The target is a winged helix-turn-helix domain-containing protein from Actinomycetes.

Target sequence: MHLTPTEFDLLLCLAGEPGTVLTRERLLAEVWGWPGASGTRTVDSHVKALRAKIGADRVRTVHGVGYALETGAGR

Starting antibody Fv, numbered sequentially along each chain: VH: EVQLQQSGAELVRPGASVKLSCTTSGFSVSEFNPHWVKQRPEQGLEWIGRLTIYSGRTKYDPKFQGKATITVDTSSNTAYLHLSSLTSEDTAVYYCDGLIYGSDTAYWGPGTSVTVSS VL: DIVMTQSPSSLTVTTGEKVTMTCKSSQSLSEAEDAPDMLTWYQQKPGQSPKLLIYWASNRASGVPDRFTGSGSGTDFTLSISGVQAEDLAVYYCQNFMHTPNTFGAGTKLELK

In silico complex, binder last:
Amino acid sequence: MHLTPTEFDLLLCLAGEPGTVLTRERLLAEVWGWPGASGTRTVDSHVKALRAKIGADRVRTVHGVGYALETGAGR
Amino acid sequence: EVQLQQSGAELVRPGASVKLSCTTSGFSVSEFNPHWVKQRPEQGLEWIGRLTIYSGRTKYDPKFQGKATITVDTSSNTAYLHLSSLTSEDTAVYYCDGLIYGSDTAYWGPGTSVTVSS
Amino acid sequence: DIVMTQSPSSLTVTTGEKVTMTCKSSQSLSEAEDAPDMLTWYQQKPGQSPKLLIYWASNRASGVPDRFTGSGSGTDFTLSISGVQAEDLAVYYCQNFMHTPNTFGAGTKLELK
Repeated sequence: MHLTPTEFDLLLCLAGEPGTVLTRERLLAEVWGWPGASGTRTVDSHVKALRAKIGADRVRTVHGVGYALETGAGR
Repeated sequence: EVQLQQSGAELVRPGASVKLSCTTSGFSVSEFNPHWVKQRPEQGLEWIGRLTIYSGRTKYDPKFQGKATITVDTSSNTAYLHLSSLTSEDTAVYYCDGLIYGSDTAYWGPGTSVTVSS
Repeated sequence: DIVMTQSPSSLTVTTGEKVTMTCKSSQSLSEAEDAPDMLTWYQQKPGQSPKLLIYWASNRASGVPDRFTGSGSGTDFTLSISGVQAEDLAVYYCQNFMHTPNTFGAGTKLELK
């Protein structure tokens, strides 16, 4: 399974604080360097692609807020 | 008034290093991701890299790896570009730019001229 | 590594004419149908810093006149200026924001006859 460089950066960003909800705005700023108000759908489409590669249960959606990497290994 | 201020022109010798500054006015440096851009005389724009303020992570164009280092000092509201081992190819104007968080408006500094001369 | 190709390299026009210039990327600047194309356009007048003109392929930045129109998607993008004015003399750059490095095109220089 190969992650694109952007998908890898997204995973690294989420994994930097496992279990913590990161906002779509923060993810856009962190991964694409764009701290602007528009374009958070770019984050959503990359999370969809990331889930397809690492498993849908590995990334949790917090509706209206953002995403978190699940810490299932420590359960 | 929202603007980016950049340090003054530099005349430096080959092999030296220089540290260029970009100070925020009207907003905090913790409110944007600084990008740095190089423009050689009568040439186009070259993206050097960026720092993301939330994490402190940097990304560089591979051709600037080892040449450029981007840092931020939040206490002085200043972003920096450090250039090492200067050669004549580093003679250029260096711009800082970026967007303020929550805004789709980019701000560009006035540029800092660096001249590498023996 | 992504290549941004702008054409033409220069244009010479008279005031009032319509100008069209292109930017082509070696990779798609959108990764989903409903996600924006992450392309910006900048204007750099002689002796000045660049200014953001268009973001996300088609959105005019604050204060940009209606005569500037960005369009295109995927890999093919266009900047048009309807009714060119003397103040539009500049070099126009596109920049990719989808992929790192965030490469600029080489620019299109707009000159007046």

Every binding outcome here is a prediction drawn from a modeled structure, and neither has been measured.

## Isoleucine and glycine

What do heavy-chain S55I and light-chain F97G do? Together they are predicted to impair binding. Originally, S55 hydrogen-bonds to target E30 and F97 rests against target W34. The variant cannot be placed reliably, but losing both a hydroxyl and an aromatic ring plausibly costs those contacts.

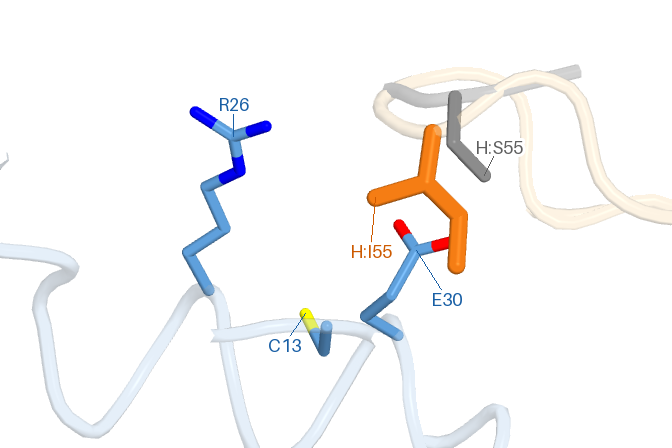
Heavy-chain S55I is overlaid on the earlier pose, with the old side chain gray, the new one orange, and target C13, R26 and E30 blue. The close-ups each come from a single predicted structure, whose polar contacts are dashed; the text counts only contacts that most of the models share.

## Exchanging two aromatics

How does heavy-chain Y54R fare with light-chain F97H? Predicted binding is weaker, with no dependable pose. Y54 lies against target R26, where arginine could bring charge repulsion, while histidine would offer target W34 a smaller, more polar partner than F97 does.

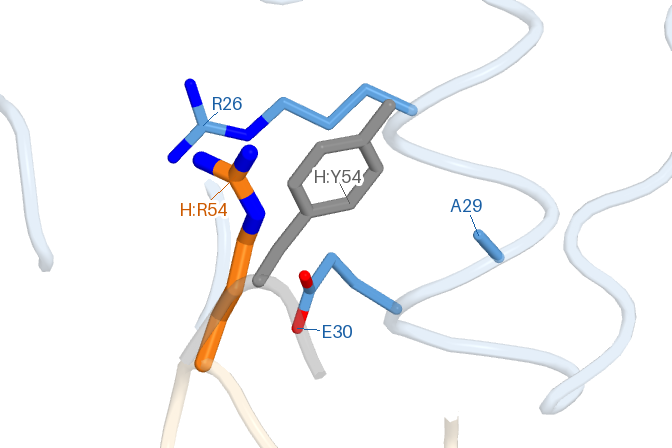
Heavy-chain Y54R is shown with target R26, A29 and E30.

## Larger side chains

What about heavy-chain T52W and L99Y? This variant is predicted to bind more weakly. T52 hydrogen-bonds to target E30, and L99 touches target W34 and P35. The new contacts are uncertain. Tryptophan may crowd the space threonine occupies, though the pair's effects cannot be separated.

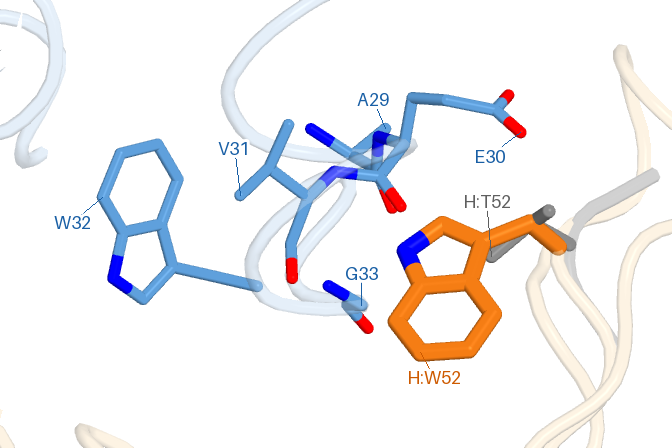
Heavy-chain T52W is overlaid on the earlier pose beside target A29 through G33.

## Along light-chain CDR1

What follows from light-chain A35E and T40S? They are predicted to impair binding, and the arrangement is unresolved. A35 only grazes target R41, T42 and S45, while T40 meets target W34. Glutamate may fit poorly, or serine may lack a useful methyl group.

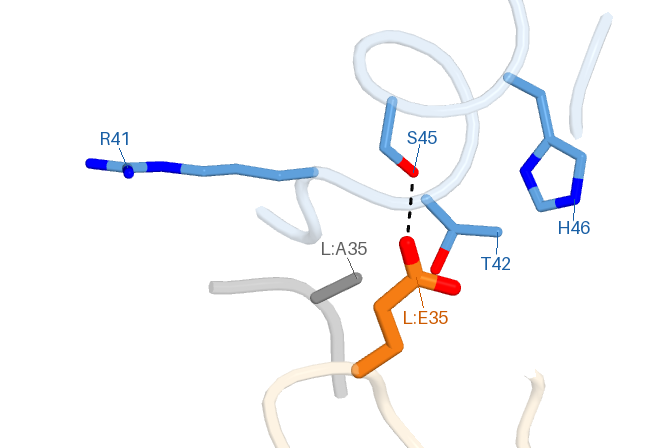
Light-chain A35E appears with target R41, T42, S45 and H46.

## Removing two rings

Does heavy-chain Y54G with light-chain P36L make a difference? Predicted binding is about the same, so the starting antibody remains the best design so far. Glycine gives up tyrosine's packing against target R26, while leucine settles against target G39, which proline only brushes.

Elsewhere, light-chain W56 gains contacts with target L28 and S38, but heavy-chain T52 and R57 lose bonds to target E30 and D9, respectively. These changes may cancel.

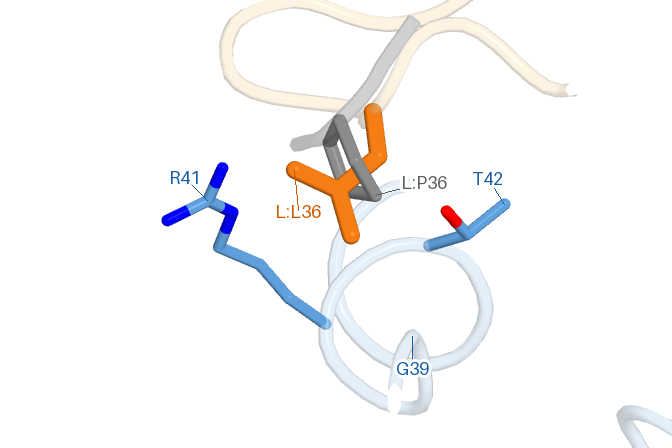
Light-chain P36L is shown with target G39, R41 and T42.

## Both CDR3 loops

What happens with heavy-chain G102E and light-chain F97L? The antibody is predicted to bind more weakly, in no clear orientation. G102 shares a backbone hydrogen bond with target P35, which may depend on glycine's flexibility. Leucine stays hydrophobic but lacks the flat ring F97 presents to target W34.

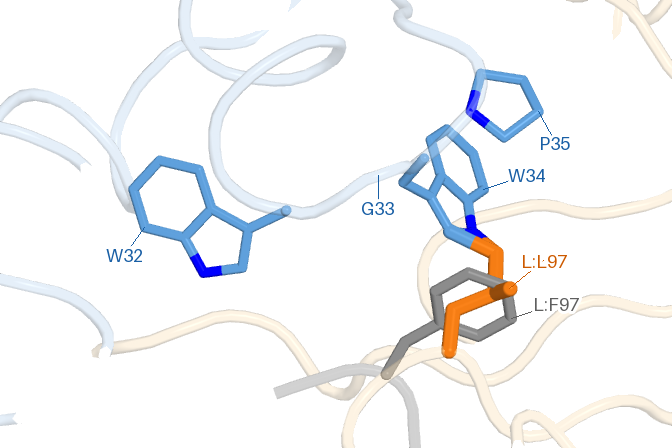
Light-chain F97L appears beside target W32 through P35.

## Replacing charged residues

How do heavy-chain R50H and D104A compare? Predicted binding is weaker. R50 hydrogen-bonds to the backbone of target V31, and D104 to the backbone of target A37 and S38 and the latter's hydroxyl. No trustworthy pose emerges, but histidine has less reach than arginine, and alanine's side chain cannot hydrogen-bond.

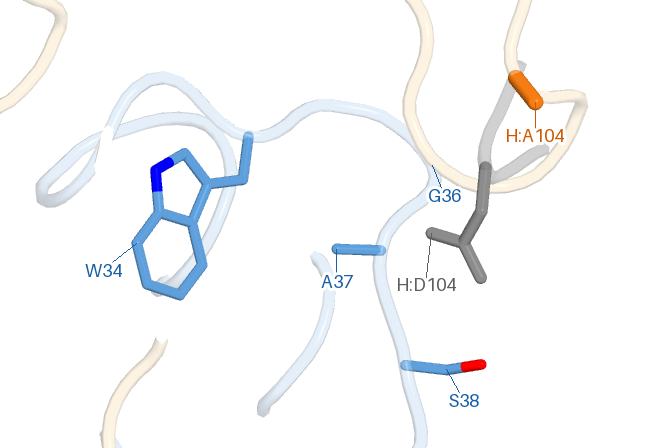
Heavy-chain D104A is shown with target W34, G36, A37 and S38.

## A ring and an amide

What is the effect of heavy-chain L99F and D104N? The pair is predicted to impair binding, leaving the new contacts uncertain. Phenylalanine changes the shape offered to target W34 and P35. Asparagine turns one of aspartate's hydrogen-bond acceptors into a donor, which may suit the backbone of target A37 and S38 less well.

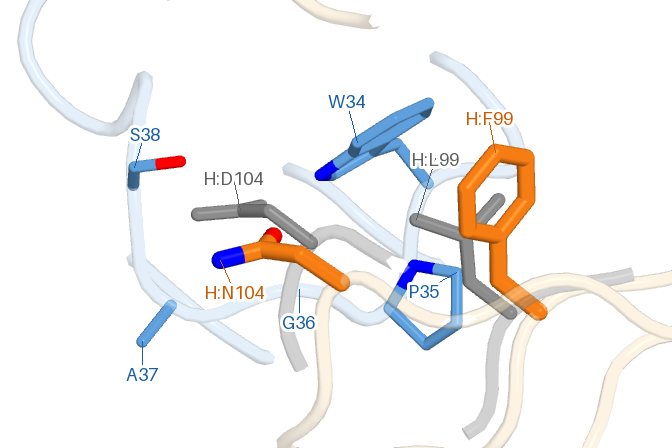
Heavy-chain D104N and L99F appear with target W34 through S38.

## Proline and glycine

Where do heavy-chain R50P and light-chain T40G lead? To weaker predicted binding and no reliable placement. Proline cannot reproduce arginine's hydrogen bond to target V31, and glycine has no side chain to set against target W34. Either could also disturb the antibody's backbone.

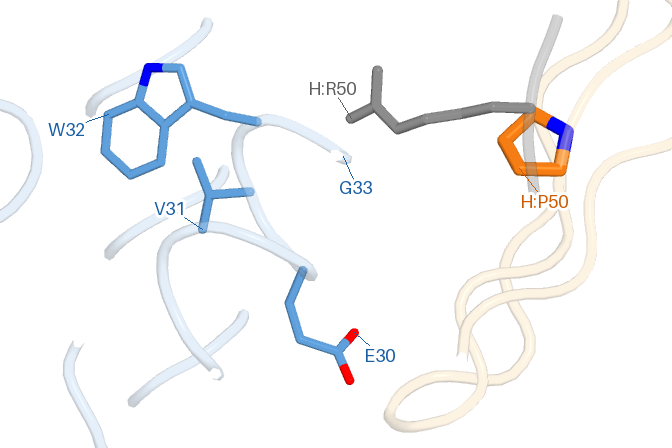
Heavy-chain R50P is shown beside target E30 through G33.

## Heavy-chain CDR1 and CDR3

What if heavy-chain L99Y is paired with heavy-chain N33L? This variant is predicted to bind more tightly and becomes the best design so far. N33's hydrogen bond to the backbone of target A29 gives way to leucine packing against target A29, G33 and P35, a nonpolar patch that plausibly suits it.

Y99 keeps the contacts with target W34 and P35. Light-chain M98 also gains contact with target H46, while heavy-chain R57 loses its salt bridge to target D9. Tyrosine evidently can fit here, casting suspicion on heavy-chain T52W in the earlier pairing.

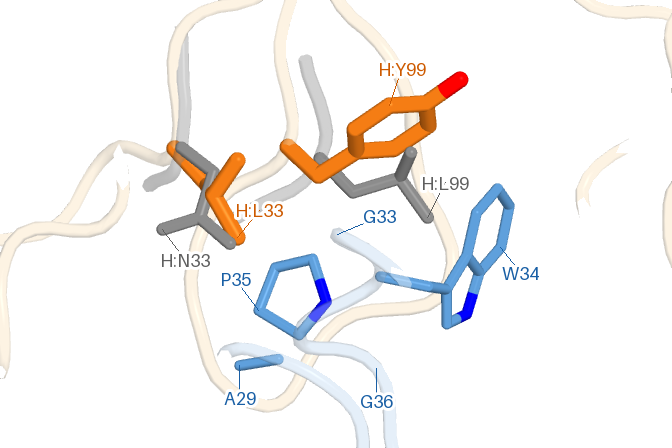
Heavy-chain N33L and L99Y appear with target A29 and G33 through G36.

## Keeping the charges

On this new background, what do heavy-chain R57K and D104E do? They are predicted to impair binding. R57 only skims target L12 and C13, and lysine finds no lasting contact. E104 still bonds to target A37 and S38 but loses aspartate's hydrogen bond and packing with target W34, suggesting that length matters as well as charge.

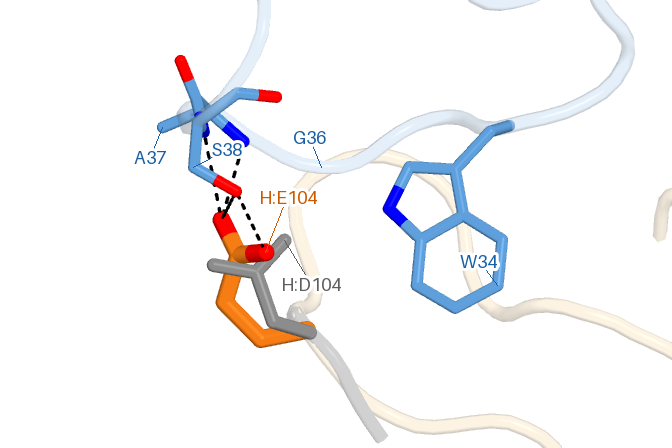
Heavy-chain D104E is shown with target W34, G36, A37 and S38.

## Two hydroxyl groups

How does the antibody respond to heavy-chain T52E and S103A? It is predicted to bind far more weakly. T52 touches and hydrogen-bonds to target E30, whereas S103 hardly reaches target P35 and G36. Without a credible pose the cause is uncertain, but repulsion between the new glutamate and target E30 is plausible.

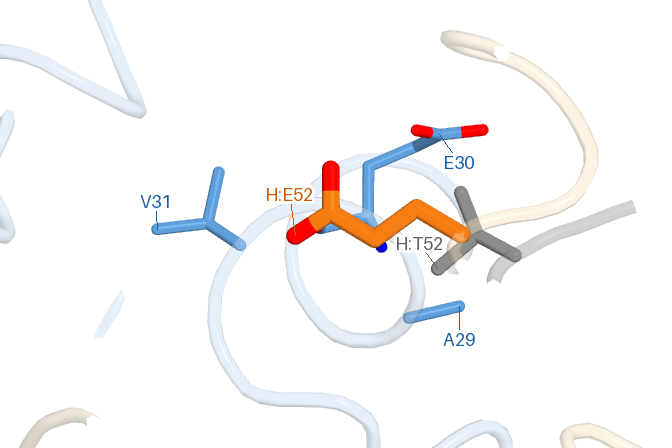
Heavy-chain T52E is overlaid on the earlier pose near target A29, E30 and V31.

## Branched side chains

What comes of heavy-chain Y54T and Y99I? Predicted binding is stronger, and both replacements join the best design so far. Y54 lies against target R26 and E30, while threonine makes no consistent contact. I99 meets target W34 and P35, as tyrosine does.

Those contacts alone do not explain the gain, so the interface may be resettling. Heavy-chain H35 and Y101 add packing with target G33 and E25, respectively, and light-chain E31 bonds to target T4, although losses include heavy-chain T52's hydrogen bond to target E30.

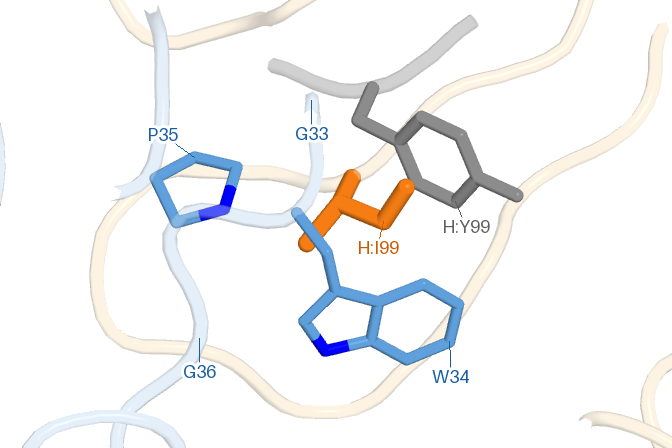
Heavy-chain Y99I appears beside target G33 through G36.

## Light-chain CDR1 and CDR3

What do light-chain P36D and M98L change? They are predicted to improve binding, and both carry forward. P36 rests against target R41 and T42, whereas aspartate hydrogen-bonds to that threonine. L98 loses methionine's packing with target T6 but keeps its backbone hydrogen bond there and adds another to target W32. Either new polar contact could contribute.

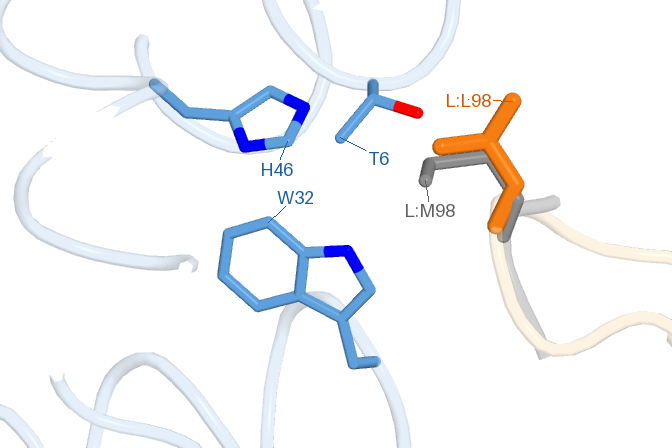
Light-chain M98L is shown with target T6, W32 and H46.

## A loop and the framework

How about heavy-chain I99R with light-chain Y55P? The variant is predicted to bind more weakly than the best design so far. Both positions still touch target W34, but R99 loses isoleucine's contact with target P35. Heavy-chain D104 also loses its hydrogen bond to target W34, and light-chain W56 shifts its packing from that tryptophan to target S38 and G39. A charge may suit this nonpolar patch poorly, or proline may distort the framework.

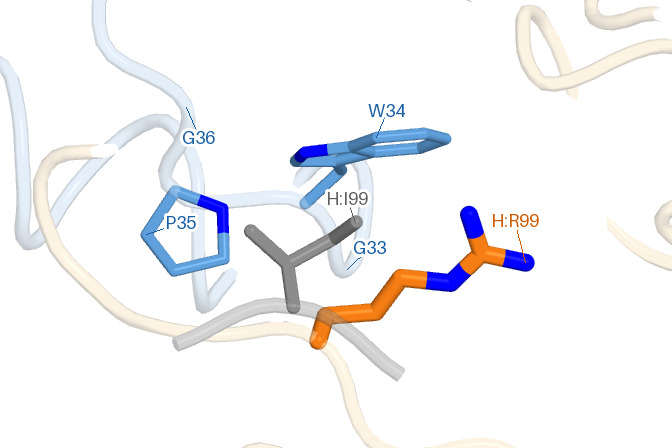
Heavy-chain I99R appears beside target G33 through G36.

## What the target wants

The overall best design carries heavy-chain N33L, Y54T and L99I with light-chain P36D and M98L. It is predicted to bind far more tightly than the starting antibody, with moderate confidence in the modeled interface.

Final sequence: VH: EVQLQQSGAELVRPGASVKLSCTTSGFSVSEFLPHWVKQRPEQGLEWIGRLTITSGRTKYDPKFQGKATITVDTSSNTAYLHLSSLTSEDTAVYYCDGIIYGSDTAYWGPGTSVTVSS VL: DIVMTQSPSSLTVTTGEKVTMTCKSSQSLSEAEDADDMLTWYQQKPGQSPKLLIYWASNRASGVPDRFTGSGSGTDFTLSISGVQAEDLAVYYCQNFLHTPNTFGAGTKLELK

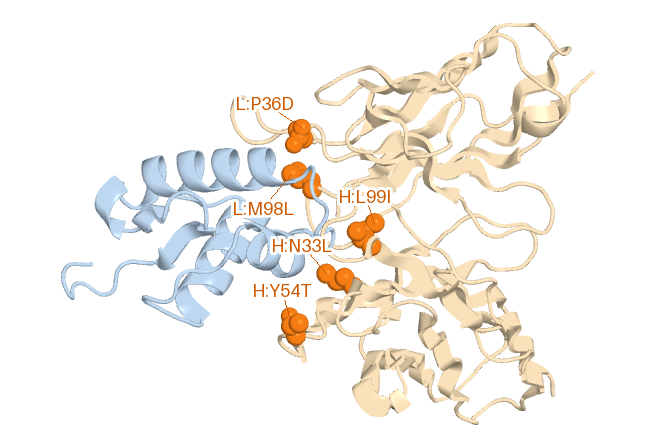
The final complex shows the target in pale blue, the antibody in pale orange, and the side chains that differ from the start as orange spheres.

Because every variant pairs two replacements, preferences at single positions are inferences. The predictions favor a hydrophobic cradle around target W34 and P35, including leucine at heavy-chain 33, an uncharged residue such as isoleucine at heavy-chain 99, and light-chain T40, Y55, W56 and F97. Every variant replacing light-chain F97 or T40 has weaker predicted binding.

Around that center, they favor well-placed polar groups. Heavy-chain R50 reaches the backbone of target E30 and V31, heavy-chain T52 and S55 offer small hydroxyl side chains near target E30, and heavy-chain D104 bonds to target W34, A37 and S38. Light-chain D36 pairs with target T42, and light-chain L98 bonds through its backbone. Heavy-chain 54 appears not to need a ring.

The predictions argue against bulk or negative charge at heavy-chain 52, positive charge at heavy-chain 99, trimming the light-chain side chains around target W34, and even conservative replacements of heavy-chain D104.